Mutating a Minibinder Against a CarD-like Protein

The target is a CarD-like/TRCF RNAP-interacting domain-containing protein from Bacteroidota.

Target sequence: MKIQTGDIFSIKTNKGYGFIQYVENIEVFGEYVRILAPIKAEKNITQSEIDEMERWNIYFPLKIAHRRKIVDFIGKYELPSNYVAHENVRTEHNIRGEHLGWRIVNRKTLAAEFKKKLDEKDLKLSPHGIFNDTLIIEYLESDWKLENWR

Starting binder, the first lead: NFMKQYIKHIVGMMVKKAQAADDPMKSFKKFVKRFKKVVEKNPDKKANLKEVEKQIKKGMKEVKAFEAEMAKQ

Predicted complex (target, then binder):
Amino acid sequence: MKIQTGDIFSIKTNKGYGFIQYVENIEVFGEYVRILAPIKAEKNITQSEIDEMERWNIYFPLKIAHRRKIVDFIGKYELPSNYVAHENVRTEHNIRGEHLGWRIVNRKTLAAEFKKKLDEKDLKLSPHGIFNDTLIIEYLESDWKLENWR
Amino acid sequence: NFMKQYIKHIVGMMVKKAQAADDPMKSFKKFVKRFKKVVEKNPDKKANLKEVEKQIKKGMKEVKAFEAEMAKQ
Repeated sequence: MKIQTGDIFSIKTNKGYGFIQYVENIEVFGEYVRILAPIKAEKNITQSEIDEMERWNIYFPLKIAHRRKIVDFIGKYELPSNYVAHENVRTEHNIRGEHLGWRIVNRKTLAAEFKKKLDEKDLKLSPHGIFNDTLIIEYLESDWKLENWR
Repeated sequence: NFMKQYIKHIVGMMVKKAQAADDPMKSFKKFVKRFKKVVEKNPDKKANLKEVEKQIKKGMKEVKAFEAEMAKQ
């Protein structure tokens, strides 16, 4: 299957189906996705629901996950009008388990800066990382939120 | 200096992605090629090239060990 921008996939959780939308492929880490807000009993979603703000963005090996039947293809949809994923992402800077601060990373250039403490705009930035299906499911089931990751 | 730990994080992501691929070493070498192009455009390139090469070499050994372990299964 050739995945196209806007394509929607479902992922099963213990709370119902979550939804994942393909955004784009980005060097170096590949497929970049939106983890969508709804969790529903049925594998259906409307463009209106897709147009709402995503929970977060992440690199996720979507093509491989679909081939392995970890996610189901739902249909071809659109990204929200004028959608642009945040250029910056964030990650914790930890040494030997001690949280020292944060790295703010441009996901395309990989330029990074250190910040000991996040400001308000930084709380909207998604993780810099690659999630597998297990971690996506855990975050959906626990209602993990970017604003609480500080 | 946070850059060394950041470079380690980046290569760690490359290893993790390569381990999910059908051909881990081929995938990792492809990521290294793409990553080096990105690093060449980075303002900190010269100050950190030694650490980049160190982590890439370490990552390649990790992928090779992963492939060897898979072959035993």

Every structure and binding outcome here is computed by a prediction model, not measured.

Problem: Does Ile10Tyr, in the binder's first helix, make binding stronger, weaker or no different?

Solution: Far weaker, by prediction. Ile10 rests against target Phe29, whereas the mutant cannot be placed reliably. Tyrosine may be too bulky here. The starting design remains the current lead.

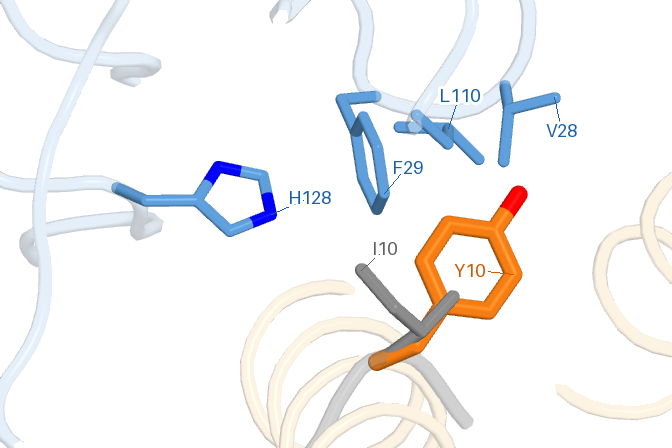
Ile10Tyr, with the old side chain gray, the new one orange, and target Val28, Phe29, Leu110 and His128 blue. Throughout, dashed lines are the polar contacts of just the one model drawn; the text counts only contacts that most of the models share.

Problem: Does a first-helix mutant with Gln5Asp, Tyr6Ile and Ala20Asp gain or lose affinity?

Solution: It loses much of its predicted affinity and is dropped. Binder Tyr6 lies against target Arg103, Val105 and Ala112 and hydrogen-bonds to the Leu110 backbone. Isoleucine's side chain cannot make that bond, but with three mutations and no dependable pose, the cause is uncertain.

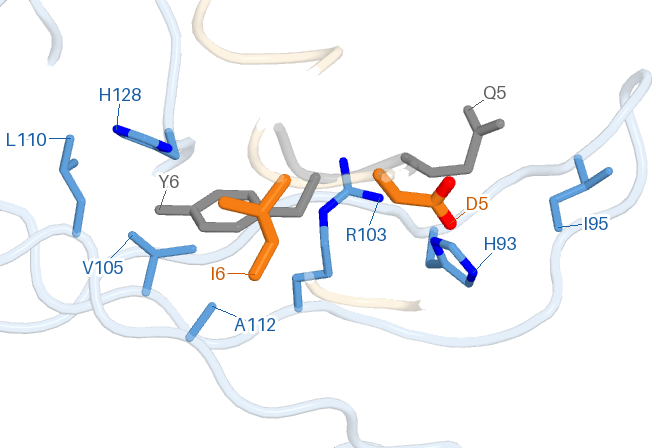
Tyr6Ile and Gln5Asp, laid onto the earlier pose, near target His93, Arg103 and Leu110.

Problem: Is Tyr6His positive, negative or null for affinity?

Solution: Positive, the model predicts, and this mutant becomes the current lead. Histidine keeps tyrosine's target neighbours and its hydrogen bond to Leu110. The smaller ring may fit more comfortably, though the contacts do not explain the gain.

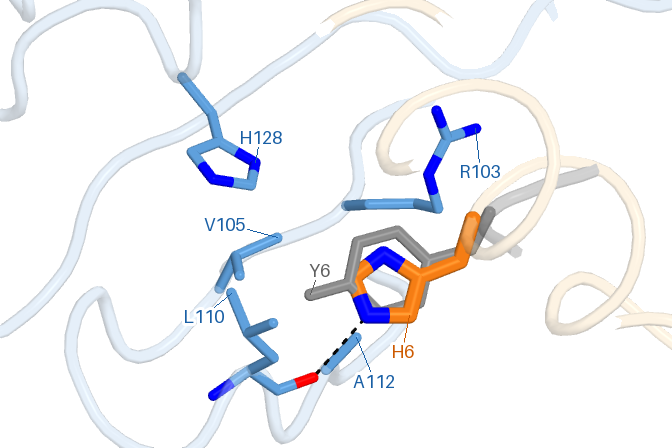
Tyr6His among target Arg103, Val105, Leu110 and Ala112.

Problem: Do Phe2Gly, Gln5Leu and Met13Leu, all in the first helix, damage binding?

Solution: They do; predicted binding suffers badly. Binder Phe2 nestles among target His93, Arg103, Ala112, Glu113 and Phe114, a patch glycine leaves nearly bare. Binder Leu5 adds contact with target Arg103, while Leu13 loses target Tyr59. The missing aromatic ring is a plausible cause, though untested alone.

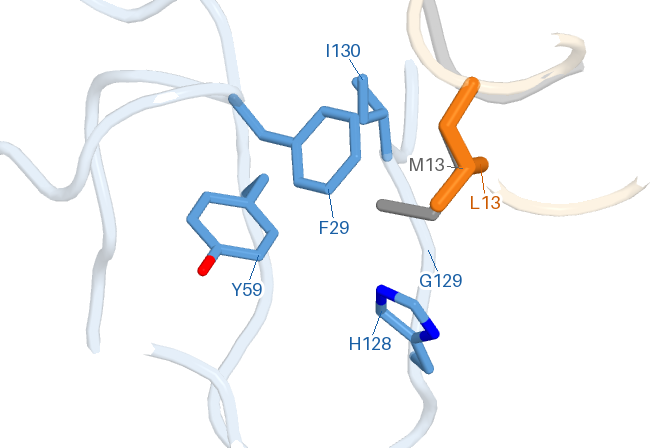
Met13Leu beside target Phe29, Tyr59 and Ile130.

Problem: Is the His6Asp, Lys16Tyr and Phe35Met mutant a stronger binder than the current lead?

Solution: No, it is modelled as far weaker. Binder Asp6 forms a salt bridge with target Arg103 and a hydrogen bond with His128, but gives up histidine's packing and backbone bond. Tyr16 reaches target Pro61, while Met35, in the second helix, loses target Leu110. The new contacts apparently cannot repay the losses.

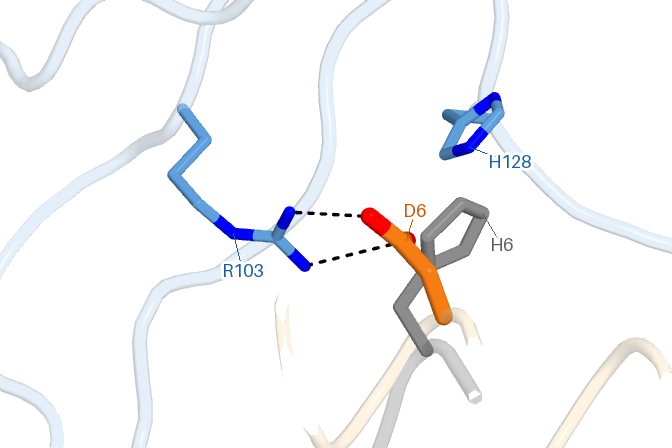
His6Asp with target Arg103 and His128, the old binder laid onto the new pose.

Problem: Is His6Asn likely to reinforce the interaction?

Solution: No, predicted binding is about the same, so His6 stays. Asparagine keeps the bond to the target's Leu110 backbone and the contact with Ala112, but loses Arg103 and Val105. Binder Lys45 now also engages target Leu110, perhaps compensating.

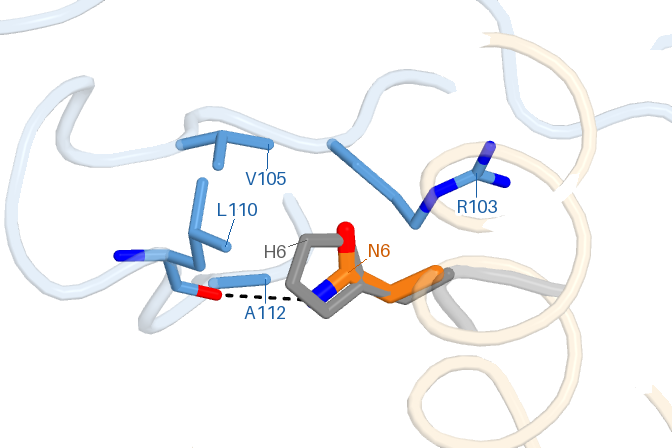
His6Asn near target Arg103, Val105, Leu110 and Ala112.

Problem: Where does Gln5Asp with Val38Phe belong: stronger, weaker or unchanged?

Solution: Essentially unchanged in the prediction, and neither is kept. Binder Gln5 simply touches target His93; aspartate adds hydrogen bonds to His93 and the Asn94 backbone, plus a salt bridge to Arg103. Phe38, in the second helix, adds target Thr109 to its Leu110 contact. More contacts need not mean a better design.

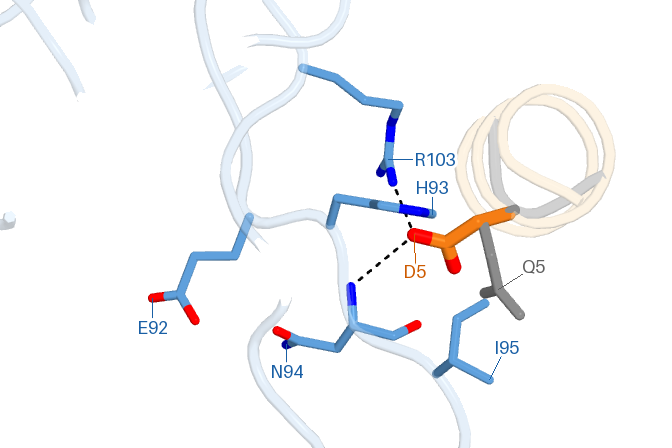
Gln5Asp beside target His93, Asn94 and Arg103.

Problem: Is affinity gained or lost with Gln5Trp and Met13Leu?

Solution: Predicted affinity is lost. Binder Trp5 extends to target Ile95, but Leu13 again misses target Tyr59. Branched leucine may fit less well than flexible methionine, or tryptophan may be the burden; this pair cannot tell us which.

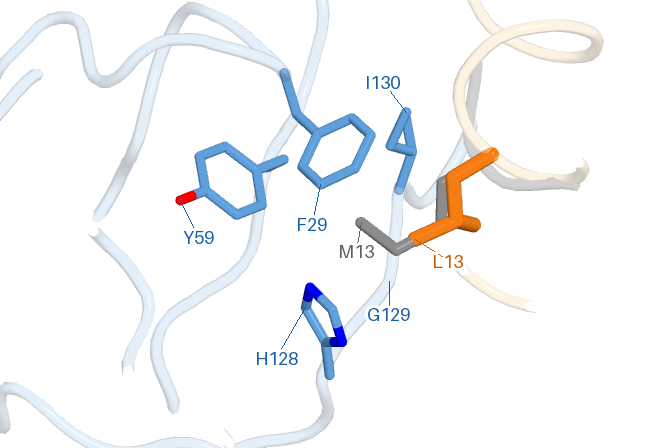
Met13Leu among target Phe29, Tyr59, His128 and Ile130.

Problem: How would you rate the first-helix mutations Met13Ser, Lys17Tyr and Ala20Met: positive, negative or null?

Solution: Null is the computed verdict, so the current lead stands. Serine keeps target Phe29 and Ile130 but loses Tyr59, His128 and Gly129. Binder Tyr17 trades target Phe29 for Pro61 and Ile64, and Met20 adds target Asn132. Gains and losses may cancel.

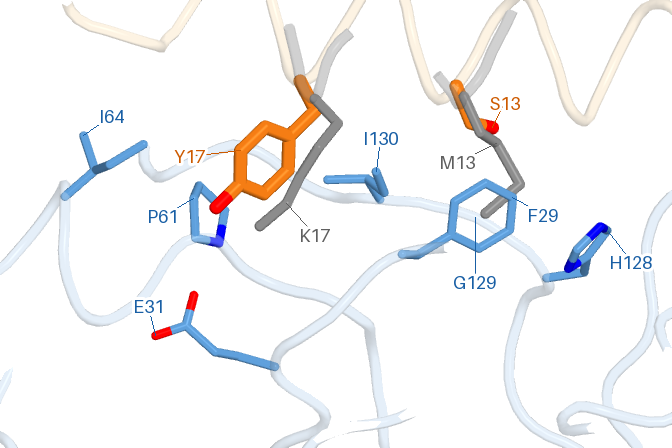
Lys17Tyr and Met13Ser near target Phe29, Pro61, Ile64 and Ile130.

Problem: Do His6Trp, His9Ser and Arg34Met harm binding?

Solution: Severely, by prediction, and no trustworthy complex emerges. In the current lead, first-helix His9 bonds to the target's His128 backbone, and second-helix Arg34 pairs with target Glu27. Both side chains are replaced, and tryptophan may crowd position 6, but these effects cannot be separated.

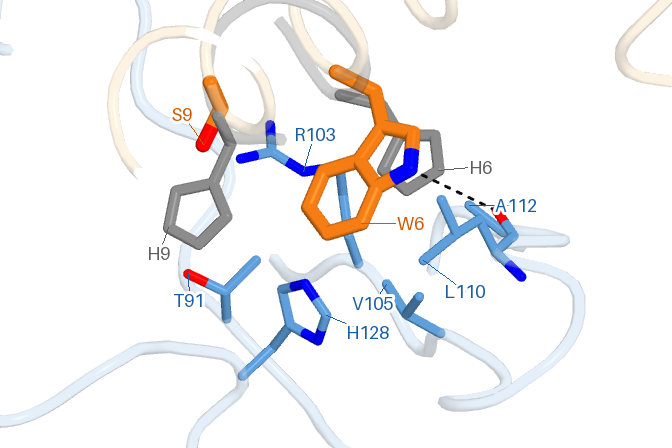
His6Trp and His9Ser with target Arg103, Leu110 and His128.

Problem: Does the His6Leu, His9Asp and Phe31Ala mutant bind more strongly than the current lead?

Solution: No, it is modelled as equivalent and is set aside. Binder Leu6 still meets target Arg103 and Val105 but loses the Leu110 backbone bond, which binder Lys45 now supplies. Asp9 exchanges target His128 for a salt bridge with Arg103, and second-helix Ala31 only grazes target Val28.

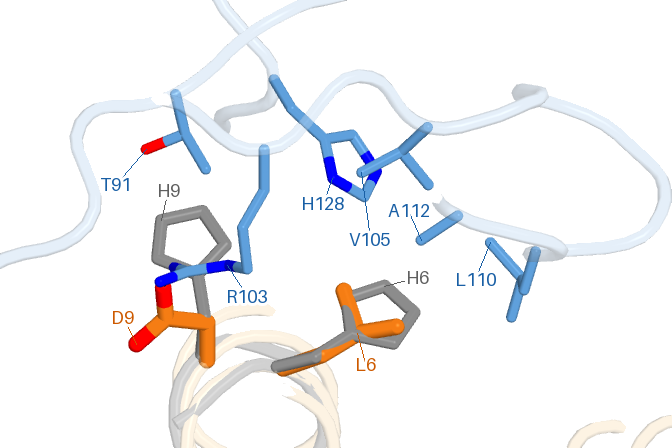
His6Leu and His9Asp near target Arg103, Val105 and His128.

Problem: Should we expect Gln5Met and Phe35Asn to reinforce the interaction?

Solution: No, expect it to stay much as it is; neither is carried forward. Methionine touches target His93 as glutamine does, while binder Asn35 lets go of target Leu110. The Phe35 contact therefore seems dispensable in this setting.

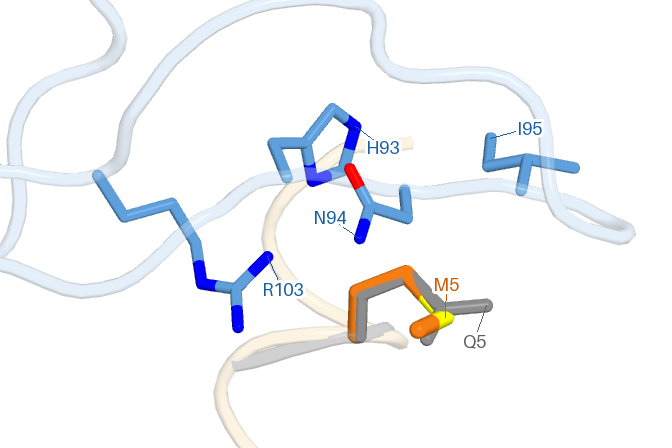
Gln5Met beside target His93, Ile95 and Arg103.

Problem: Which bin takes Met13Asn: stronger, weaker or no change?

Solution: No change in predicted binding, so Met13 stays. Asparagine loses target Tyr59, His128 and Gly129, but retains Phe29 and Ile130 and hydrogen-bonds to the Ile130 backbone. Reaching Tyr59 appears optional, so its loss is a doubtful explanation for the Leu13 mutants.

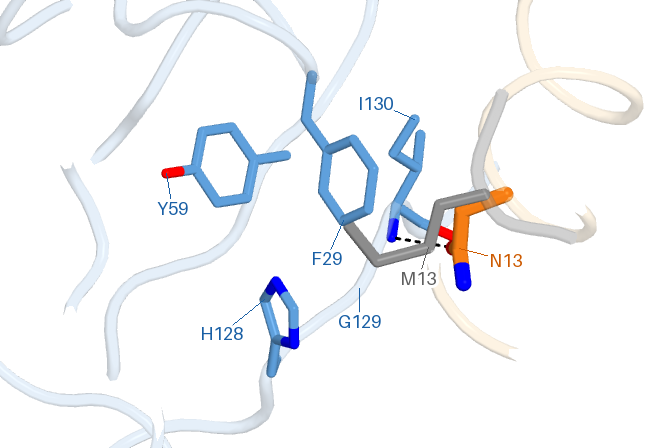
Met13Asn among target Phe29, Tyr59 and Ile130.

Problem: Does the His6Asp and Met13Tyr mutant gain or lose affinity?

Solution: It loses heavily in the prediction, with no reliable pose to inspect. Aspartate would put a charge beside the target's nonpolar Val105 and Ala112, and tyrosine may overfill methionine's place between target Phe29 and Ile130. Either could be responsible.

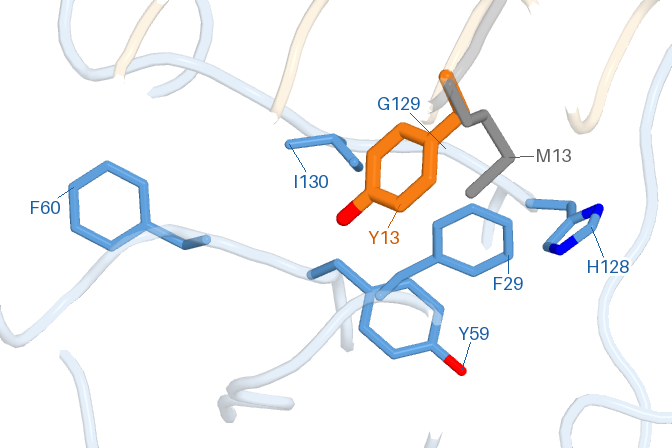
Met13Tyr, laid onto the earlier pose, near target Phe29, Tyr59 and Ile130.

Problem: Are Phe2Glu, His6Tyr and Val38Ile together positive, negative or null?

Solution: Negative for predicted affinity. Binder Glu2 keeps target His93 and Phe114 but loses Arg103, Ala112 and Glu113. Tyr6 touches more of the target than histidine, yet reverses an earlier improvement. Ile38 meets target Leu110 just as valine does.

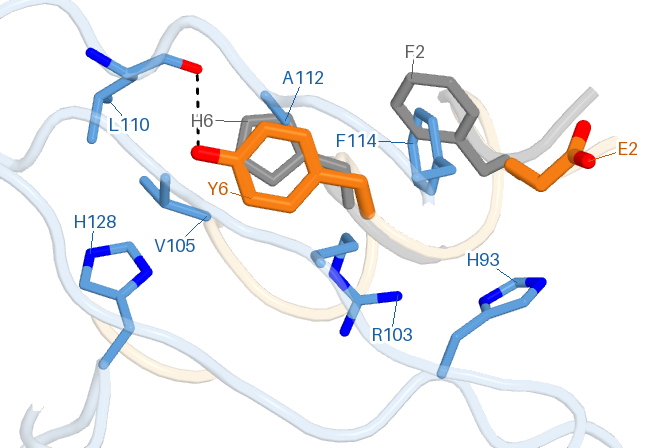
His6Tyr and Phe2Glu with target His93, Arg103, Ala112 and Phe114.

Problem: Do the second-helix mutations Phe31Ser, Arg34Ala and Val38Tyr damage binding?

Solution: They do not; predicted binding improves, and all three enter the current lead. Binder Ser31 replaces packing against target Val28 with a bond to its backbone. Ala34 gives up the salt bridge to target Glu27 but lies against Glu27 and Val28. Tyr38 keeps target Leu110 and adds packing and a backbone bond at Thr109. Smaller residues may let this helix settle closer, though credit belongs to the set.

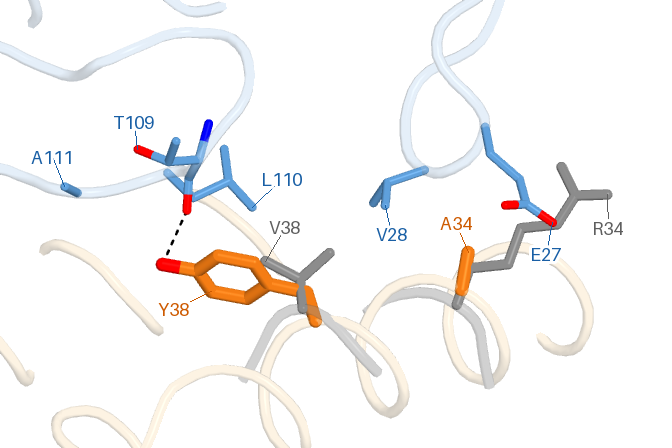
Val38Tyr and Arg34Ala beside target Glu27, Val28, Thr109 and Leu110.

Problem: Is the Lys17His, Ser31Trp and Ala34Asn mutant stronger than the current lead?

Solution: No, it is computed to be weaker. Binder Trp31 loses the bond to target Val28, and Asn34 scarcely reaches target Glu27. His17 gains a bond to the target's Phe29 backbone but leaves Ile130, and binder Ala20 loses its backbone bond to target Arg68. These losses plausibly add up.

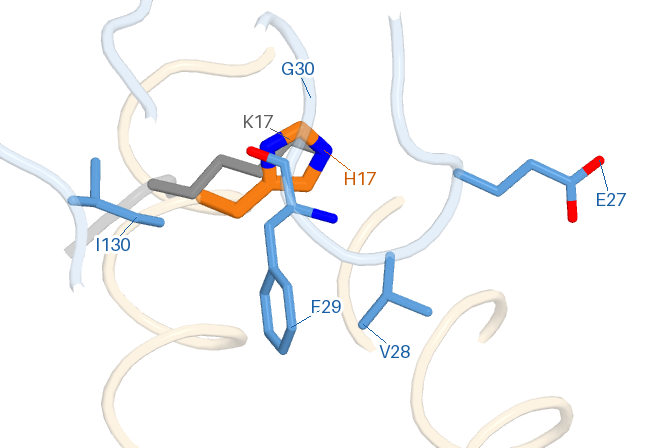
Lys17His near target Glu27, Phe29 and Ile130.

Problem: Are Tyr38Ile and the third-helix mutation Lys45Leu likely to reinforce the interaction?

Solution: Yes, the model predicts so, and both are kept. Binder Ile38 still sits against target Thr109 and Leu110, while Asn42, in a binder loop, takes over the bond to the Thr109 backbone. Position 45 only brushes the target before and after. Binder Met14 regains target Phe29, and Lys17 bonds to the target's Glu27 backbone, so the benefit may be spread across the interface.

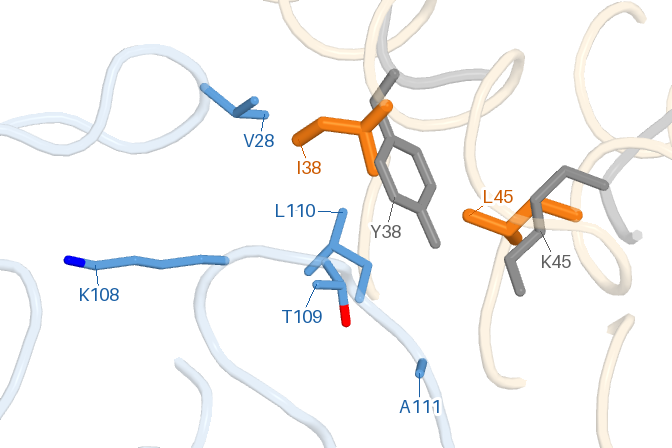
Tyr38Ile and Lys45Leu with target Thr109, Leu110 and Ala111.

This mutant is the best overall and is predicted to bind far better than the start. Relative to that start, it carries Tyr6His, Phe31Ser, Arg34Ala, Val38Ile and Lys45Leu.

Final binder: NFMKQHIKHIVGMMVKKAQAADDPMKSFKKSVKAFKKIVEKNPDLKANLKEVEKQIKKGMKEVKAFEAEMAKQ

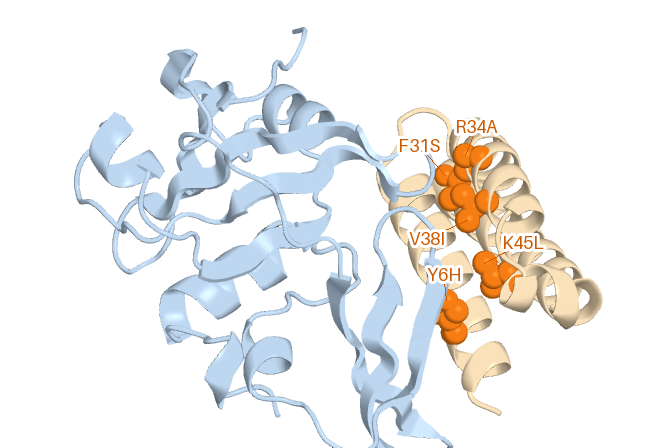
The final complex, with the target pale blue, the binder pale orange and the side chains that differ from the start as orange spheres.

What, then, does this target want? Along the binder's first helix, the predictions favor aromatic Phe2 against target His93, Arg103 and Phe114, and a compact hydrogen-bonding residue at position 6, histidine or asparagine, facing the target's Leu110 backbone. Leucine also passes there in one combination. Binder Ile10, Met13, Met14 and Lys17 surround target Phe29 with aliphatic side chains, although position 13 accepts the smaller, polar asparagine. Position 5 seems fairly permissive.

On the second helix, the predictions favor small Ser31 and Ala34 against target Glu27 and Val28, and hydrophobic Ile38 against target Thr109 and Leu110, each supported only in combination with other mutations.

They disfavor tyrosine at binder position 10 and prefer histidine to tyrosine at 6. Less certainly, because the evidence comes from combined mutations, they warn against removing the ring at 2, placing aspartate or tryptophan at 6, and placing leucine or tyrosine at 13. No mutant that adds a salt bridge to target Arg103 improves predicted binding, so close packing and hydrogen bonds to the target's backbone appear to be the better guide.